# Interface edits in a minibinder against a DUF7673 protein

The target is the DUF7673 domain-containing protein from *Nitrosomonas eutropha*.

Target sequence: MTSDKKLKTRGLSTIPLEAIQAMSYKPYLPTNAQQQALARLIEAAKGDTGQSRCIAEFLLAWWNADTYGGFDLTKLWAVDLSICHDMQTVFSLIAEQHHYPDHFELADDFKEIIRQWRPESLD

Starting minibinder sequence: GKEVELYFSKPNVKRLIRMFREGLRMARENGDSEEDIKEIQDTLSDIERYVRENPDEHIYHIIFLV

Computed backbone of the complex, before any changes:
């Protein structure tokens, strides 16, 4: 486990702890709802429809927006509402857990999505 | 004393380092005590070394002893 390394250091009398805490996050395991929403989005992204493309763009922006592009929020107007709700659920995970998909053991699923929608980036 | 256990992404540990650098600059400018300045400096040095020695980490785990 590469996450076993840690720093212990002294408390601070002059820098407010609450400002430090605001930069941090509190780890948690994804909830069952988050896991299920993510599983549905990953499966849908492997399809060949316009909605599948939109979902792939959302997921790949999380993986690496510099390489795969950001996500245009107005594309939410062109997907089913249930997909929008799943994206909102996954967005909460992204916002609250500062981790990439490989931390959640999703690297193979994301590589398949890349093969489908960004095959030129694999070379 | 208490231990405050915090977790930082790499971008946020860089923000933390910048906050400590600014705190050190202000402490010197304001004529804060040598003990306070040293505390900020030593903590900053600890954090910078930790990040420098672990450049591939996605998560920086820092415990502040309050």

All structures described here, like every gain, loss or lack of change in binding, are computed rather than measured.

## Mutant 1

The edits L6S, F8V and V66Y leave predicted binding about the same. In the binder's first strand, L6 lies against target I20, Q21 and S24, and F8 against target I20, M23 and S24; the smaller replacements only graze this surface. Meanwhile, binder Y66 settles onto target G11 and L12, where valine made little contact, so gains and losses may cancel. The starting design remains the current lead.

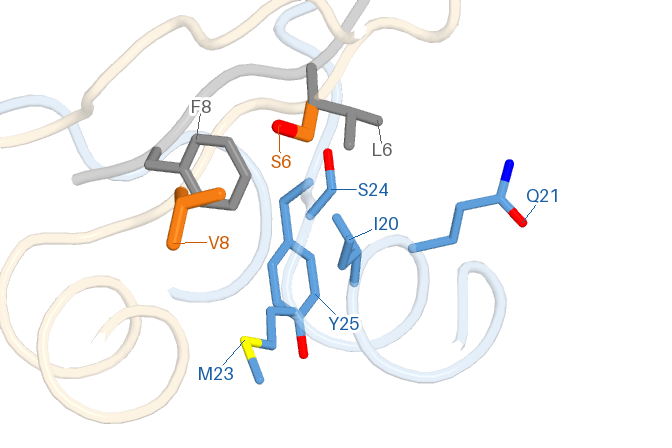
Binder edits L6S and F8V near target I20, Q21, M23 and S24, with old side chains in gray, new ones in orange and target residues in blue. The close-ups each come from a single predicted structure, whose polar contacts are dashed; the text counts only contacts that most of the models share.

## Mutant 2

With G23Q, E39Y and D46T, predicted affinity decreases. In the current lead, binder E39 hydrogen-bonds to the backbone of target S13, binder D46 to target T9, and binder G23 skims target I15. Added bulk or altered polar groups could disturb this arrangement, but the mutant cannot be placed reliably on the target, so its contacts are unknown.

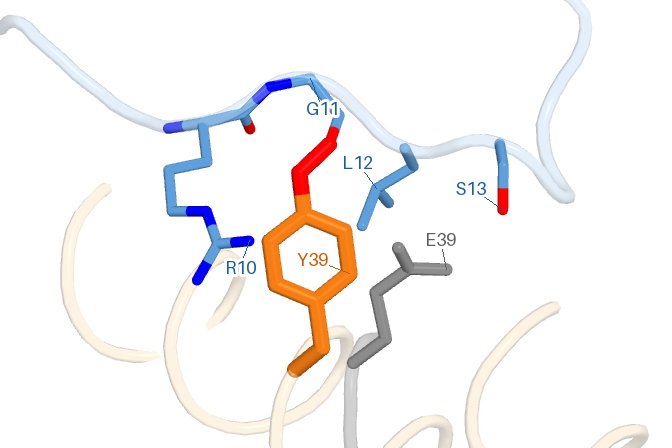
Binder edit E39Y beside target R10, G11, L12 and S13.

## Mutant 3

Combining F8Y, I63E and F64N makes computed binding go down. Binder I63, in the second strand, pairs through its backbone with target L7 and T9, while binder F64 rests on target T9 and I20. No dependable binding geometry emerges. Polar replacements plausibly remove useful nonpolar surface from this strand, although the hydroxyl added at binder position 8 may also matter.

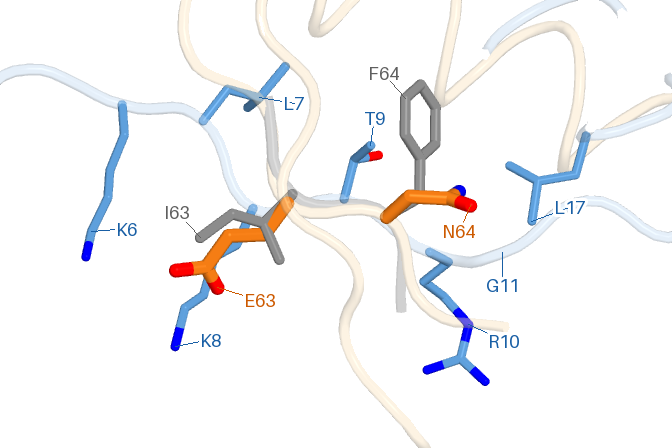
Binder edits I63E and F64N, superposed on the earlier pose, with target K6 through G11 and L17.

## Mutant 4

The mutant carrying E3Y, Y7L and N12W comes out behind in the prediction. Binder E3 originally forms a salt bridge with target K8, binder Y7 lies against target Y25 and P27, and binder N12 hydrogen-bonds to the backbone of target M23. The edits take away a charge, an aromatic ring and a small amide, respectively. Any could be responsible, and the new complex is too uncertain to tell.

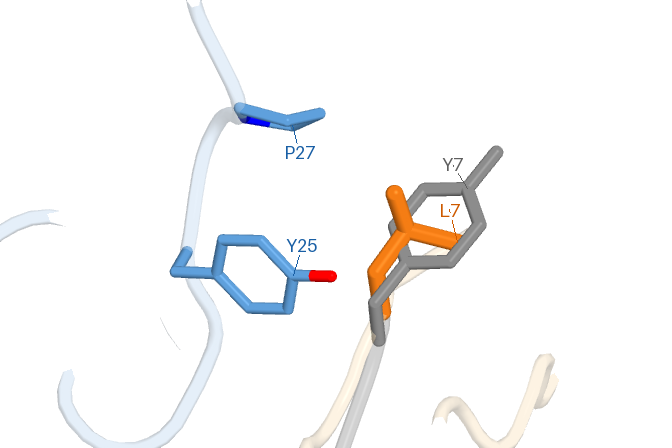
Binder edit Y7L next to target Y25 and P27.

## Mutant 5

Predicted binding is weaker with F8L, E39Y and E57D. Leucine offers less surface than binder F8 spreads over target I20, M23 and S24, whereas binder E57 has only a glancing contact with target S3 to lose. The mutant's placement is unresolved. E39Y has now appeared in two unfavorable combinations, which casts suspicion on it without isolating its effect.

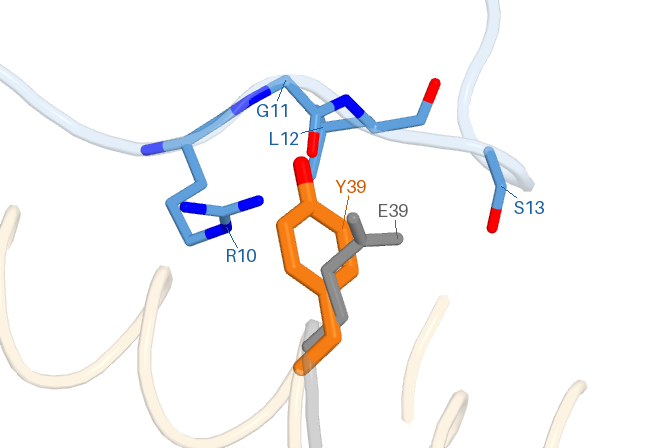
Binder edit E39Y, overlaid on the earlier pose, near target R10 through S13.

## Mutant 6

For R15I, F20L and H61W, the predicted effect is negative. In the binder's first helix, R15 leans on target M23, and F20 meets a hydrophobic group comprising target L12, I15 and I20. Leucine may fill that space less well, or tryptophan may crowd target K6, which binder H61 contacts. Without a trustworthy model of the complex, both ideas remain conjecture.

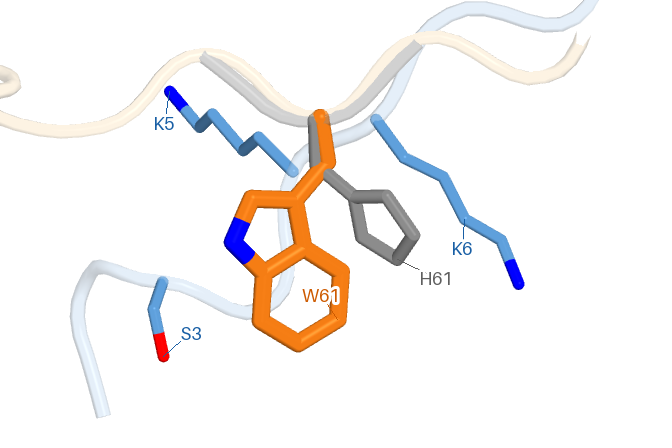
Binder edit H61W, placed on the earlier pose, with target S3, K5 and K6.

## Mutant 7

Computed binding goes down after F20Y, E39K and I40F. Binder F20 and I40 both touch target I15 in the current lead, so the edits bring a hydroxyl and extra bulk to a nonpolar region, while also reversing the charge at binder position 39. Each could be costly, though the prediction settles on no clear arrangement.

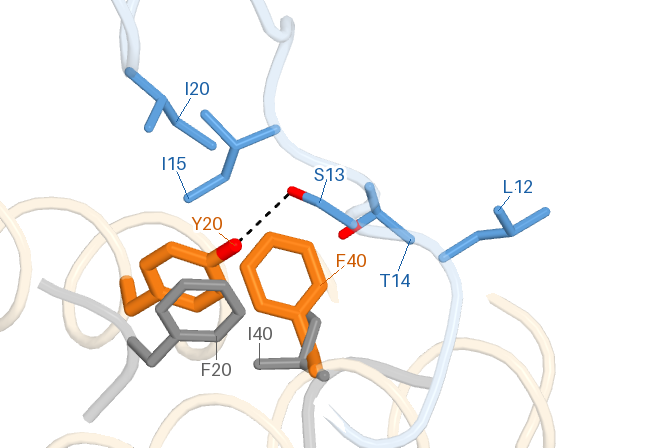
Binder edits F20Y and I40F among target L12, T14, I15 and I20.

## Mutant 8

Y50W, I63Y and F64Q together decrease predicted affinity. Binder Y50 lies along target K5, K6 and L7 and hydrogen-bonds to the K5 backbone, a bond that tryptophan may not reproduce. The other edits enlarge the side chain beside target K6 and K8 and put an amide where a ring met target I20. Where these residues end up cannot be established.

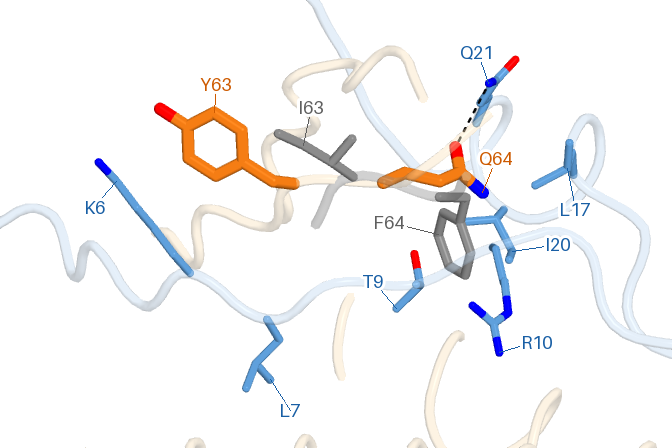
Binder edits I63Y and F64Q with target K6, L7, T9, L17 and I20.

## Mutant 9

With Y7F, E57V and F64Y, the design comes out behind in the prediction. The aromatic edits are conservative: one removes a hydroxyl from the ring beside target Y25 and P27, and the other adds one to the ring beside target T9 and I20. E57V alters a binder loop at the edge of the interface. No reliable complex is obtained, and the original contacts do not explain the loss.

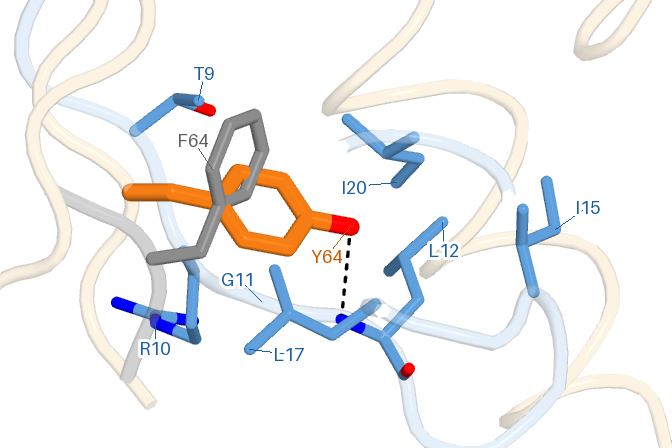
Binder edit F64Y near target T9, G11, L12, L17 and I20.

## Mutant 10

The predicted effect of N12D, E39D and E57D is negative. Aspartate lacks the amide donor that binder N12 can offer the backbone of target M23, and a shorter acid at binder position 39 may fall short of target L12 and S13. These are chemical inferences, since the mutant's binding mode is uncertain.

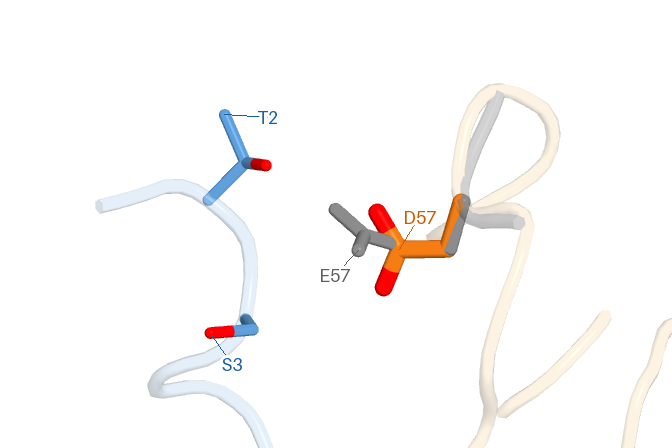
Binder edit E57D, superposed on the earlier pose, beside target T2 and S3.

## Mutant 11

N12H, D46L and F64L give weaker predicted binding. A leucine side chain cannot replace the hydrogen bond from binder D46 to target T9, and the other edits reshape residues facing target M23 and I20. The lost bond is one possible cause, but the new contacts cannot be read with confidence. The starting design is still the current lead.

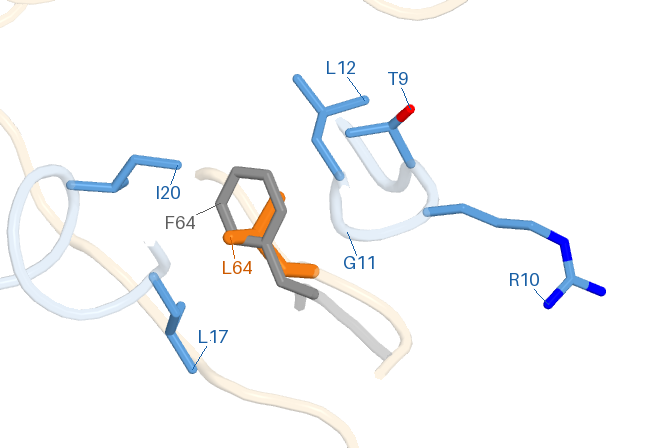
Binder edit F64L with target T9, G11, L12, L17 and I20.

## Mutant 12

With P11Y, I47V and F64Y, predicted affinity increases. Where binder F64 met target T9 and I20, Y64 lies against target G11, L17 and I20 and hydrogen-bonds to the backbone of target L12. Tyrosine seems suited to this junction of loop and helix, offering a ring to the nonpolar side chains and a hydroxyl to the backbone. Binder Y11 makes no lasting target contact, and V47 touches target L7 more lightly than isoleucine did. Elsewhere, binder E39 gains contact with target R10, while binder F8 loses target I20.

F64Y was also part of mutant 9, so its benefit either depends on its companions or was outweighed there. All three edits are carried forward in the new current lead.

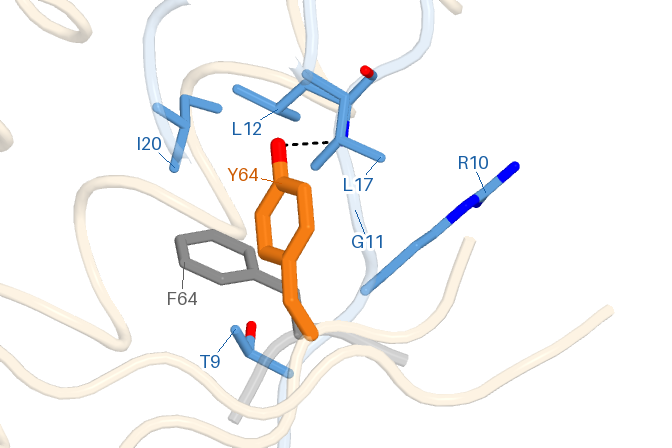
Binder edit F64Y amid target T9 through L12, L17 and I20.

## Mutant 13

L16I, T43V and I62T make predicted binding far weaker than that of the current lead. Binder T43 hydrogen-bonds to the backbone of target R10, and valine has a similar shape but no hydroxyl. The other edits alter the branching against target I20 and M23 and add polarity against target L7. No convincing complex is found, suggesting that even modest changes here can add up to a poor fit.

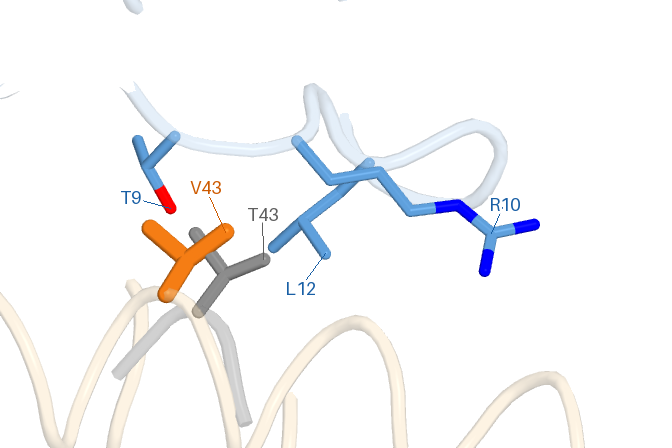
Binder edit T43V, overlaid on the earlier pose, with target T9, R10 and L12.

## Mutant 14

Computed binding goes down sharply with Y7H, D46S and L65M. Binder Y7 spans target Y25, K26 and P27, binder D46 hydrogen-bonds to target T9, and binder L65 pairs with the backbone of target T9 and G11. Histidine and serine may lack the necessary reach, and methionine may support the strand less well, although the mutant's position on the target is undetermined.

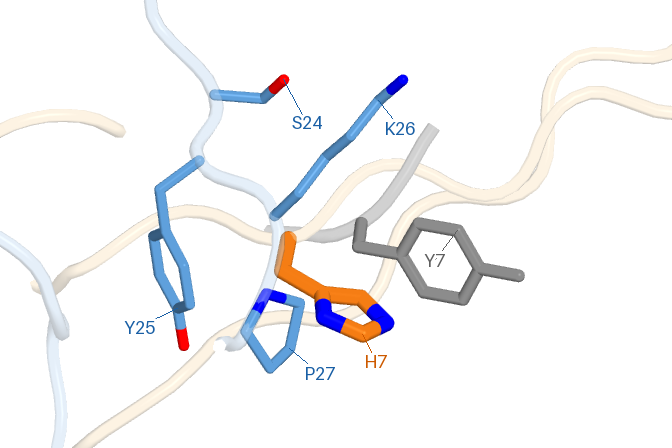
Binder edit Y7H alongside target S24, Y25, K26 and P27.

## Mutant 15

The combination of L6Q, F8L and N12T comes out far behind in the prediction. The original residues together cover target I20, Q21, M23 and S24, and the mutant yields no credible docking. Since shrinking binder positions 6 and 8 was tolerated in mutant 1, albeit in another background, disruption of the bond from binder N12 to target M23 is a reasonable but unproven suspect.

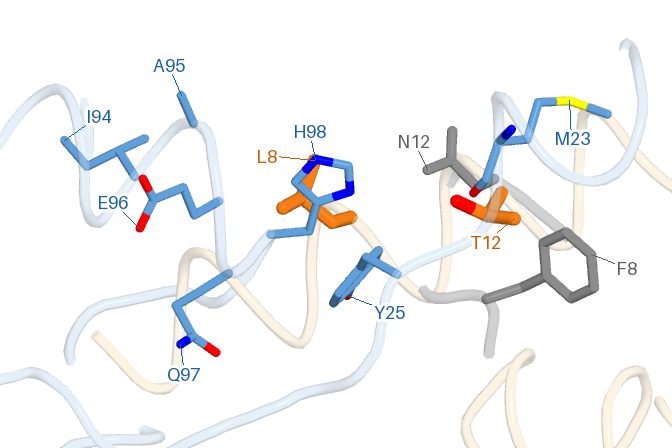
Binder edits F8L and N12T, placed on the earlier pose, near target M23, Y25 and H98.

## Mutant 16

For F8D, F20D and E39V, the predicted effect is strongly negative. Acids replace the rings covering target M23 and target L12, I15 and I20, and burying charge against such side chains is generally costly. Valine also cannot keep the salt bridge that binder E39 now makes with target R10. Both mismatches probably contribute, though no firm structure is available to check them.

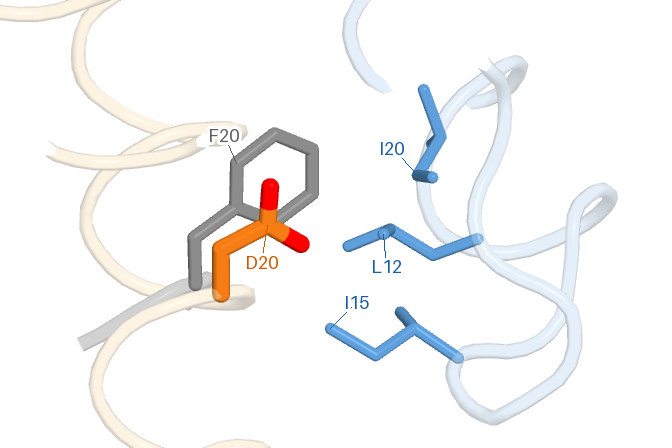
Binder edit F20D, superposed on the earlier pose, facing target L12, I15 and I20.

## Mutant 17

I40K, Y64S and V66I produce a large decrease in predicted affinity. Lysine brings charge to a position that touches target L12, and serine is probably too short to reproduce either the packing or the hydrogen bond of binder Y64. V66I, beside target L17, looks milder, but the ill-defined complex does not separate the effects.

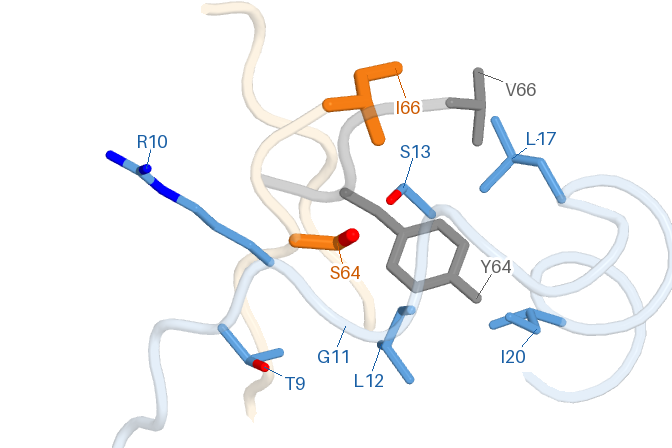
Binder edits Y64S and V66I with target G11, L12, L17 and I20.

## Mutant 18

M19F, N54Q and I59N make predicted binding far stronger. Binder F19 keeps methionine's contacts with target I15, A19 and M23 and also reaches target I20, apparently filling the hydrophobic surface more fully. The longer binder Q54 rests on target K5, which N54 only brushed in the preceding lead.

Binder I59 lay against target Y25 and H99; N59 retains the H99 contact and hydrogen-bonds to target Y25 and the backbone of target H98, suggesting that an amide suits this more polar site. Binder K10 also gains a hydrogen bond to target Y100, and binder V4 regains target L17. The credit cannot be divided among the edits, and all three pass into the current lead.

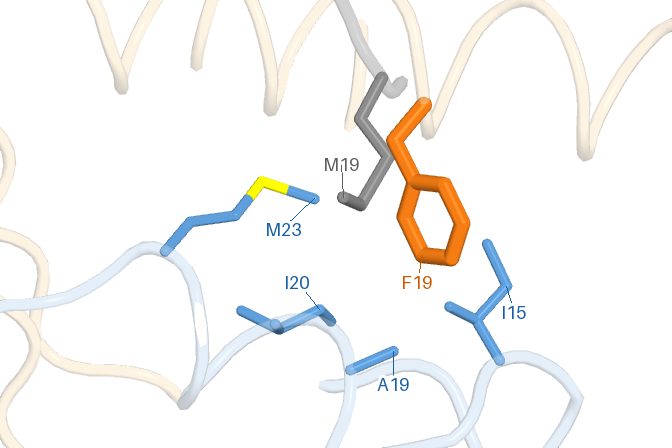
Binder edit M19F against target I15, A19, I20 and M23.

## Mutant 19

With T43D, H58D and L65F, computed binding goes down. Binder D43 loses threonine's hydrogen bond to the backbone of target R10 and only skims the target loop. Binder F65 touches target K8 and T9 but lacks leucine's backbone bonds to target T9 and G11, while binder D58 preserves the contact with target Y100.

The salt bridge from binder E39 to target R10 and the hydrogen bond from binder D46 to target T9 also disappear. New packing, such as binder F19 on target P16, appears not to compensate for the loosened polar network, and the edits are not kept.

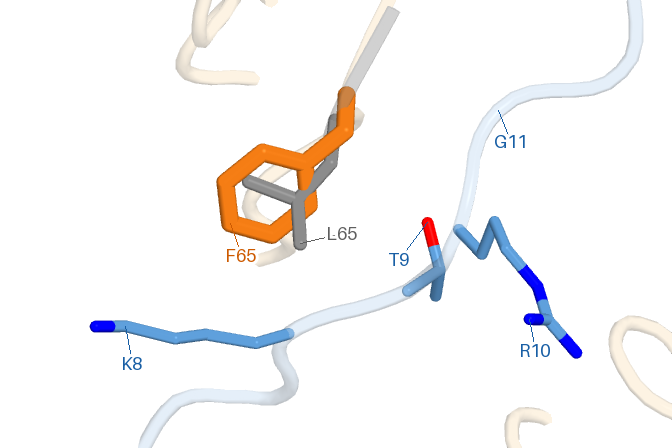
Binder edit L65F beside target K8, T9, R10 and G11.

## The final design and the target's preferences

Mutant 18 is the best design overall. It carries P11Y, M19F, I47V, N54Q, I59N and F64Y, has a confidently modelled interface, and comes out far ahead of the starting design in the prediction.

Final sequence: GKEVELYFSKYNVKRLIRFFREGLRMARENGDSEEDIKEIQDTLSDVERYVREQPDEHNYHIIYLV

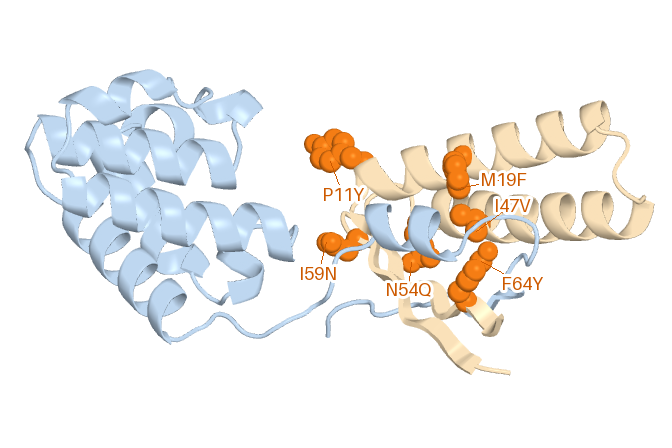
The whole final complex, with the target in pale blue, the binder in pale orange and side chains that differ from the start as orange spheres.

Because every mutant combines edits, preferences at single positions are inferences. Along the target stretch from K5 to L12, the predictions favor backbone pairing by binder H61, I63 and L65, supported by well-placed polar side chains. These are binder acids at 3 and 39 for target K8 and R10, and hydrogen bonds from binder T43, D46 and Y50. Binder Y64, in the right company, links this stretch to target L17 and I20.

Over target L12, I15, A19, I20 and M23, the predictions favor broad nonpolar coverage from binder F8, L16, F19 and F20, with the small amide of binder N12 at the edge. Around target Y25, P27 and H98 to Y100, they favor the ring of binder Y7 and hydrogen-bonding residues such as binder N59 and K10.

The predictions disfavor combinations that put charge on the hydrophobic surface, remove the ring at binder position 64, or replace binder N12, E39, T43 or D46. Extra packing appears useful to this target chiefly when the surrounding hydrogen bonds survive.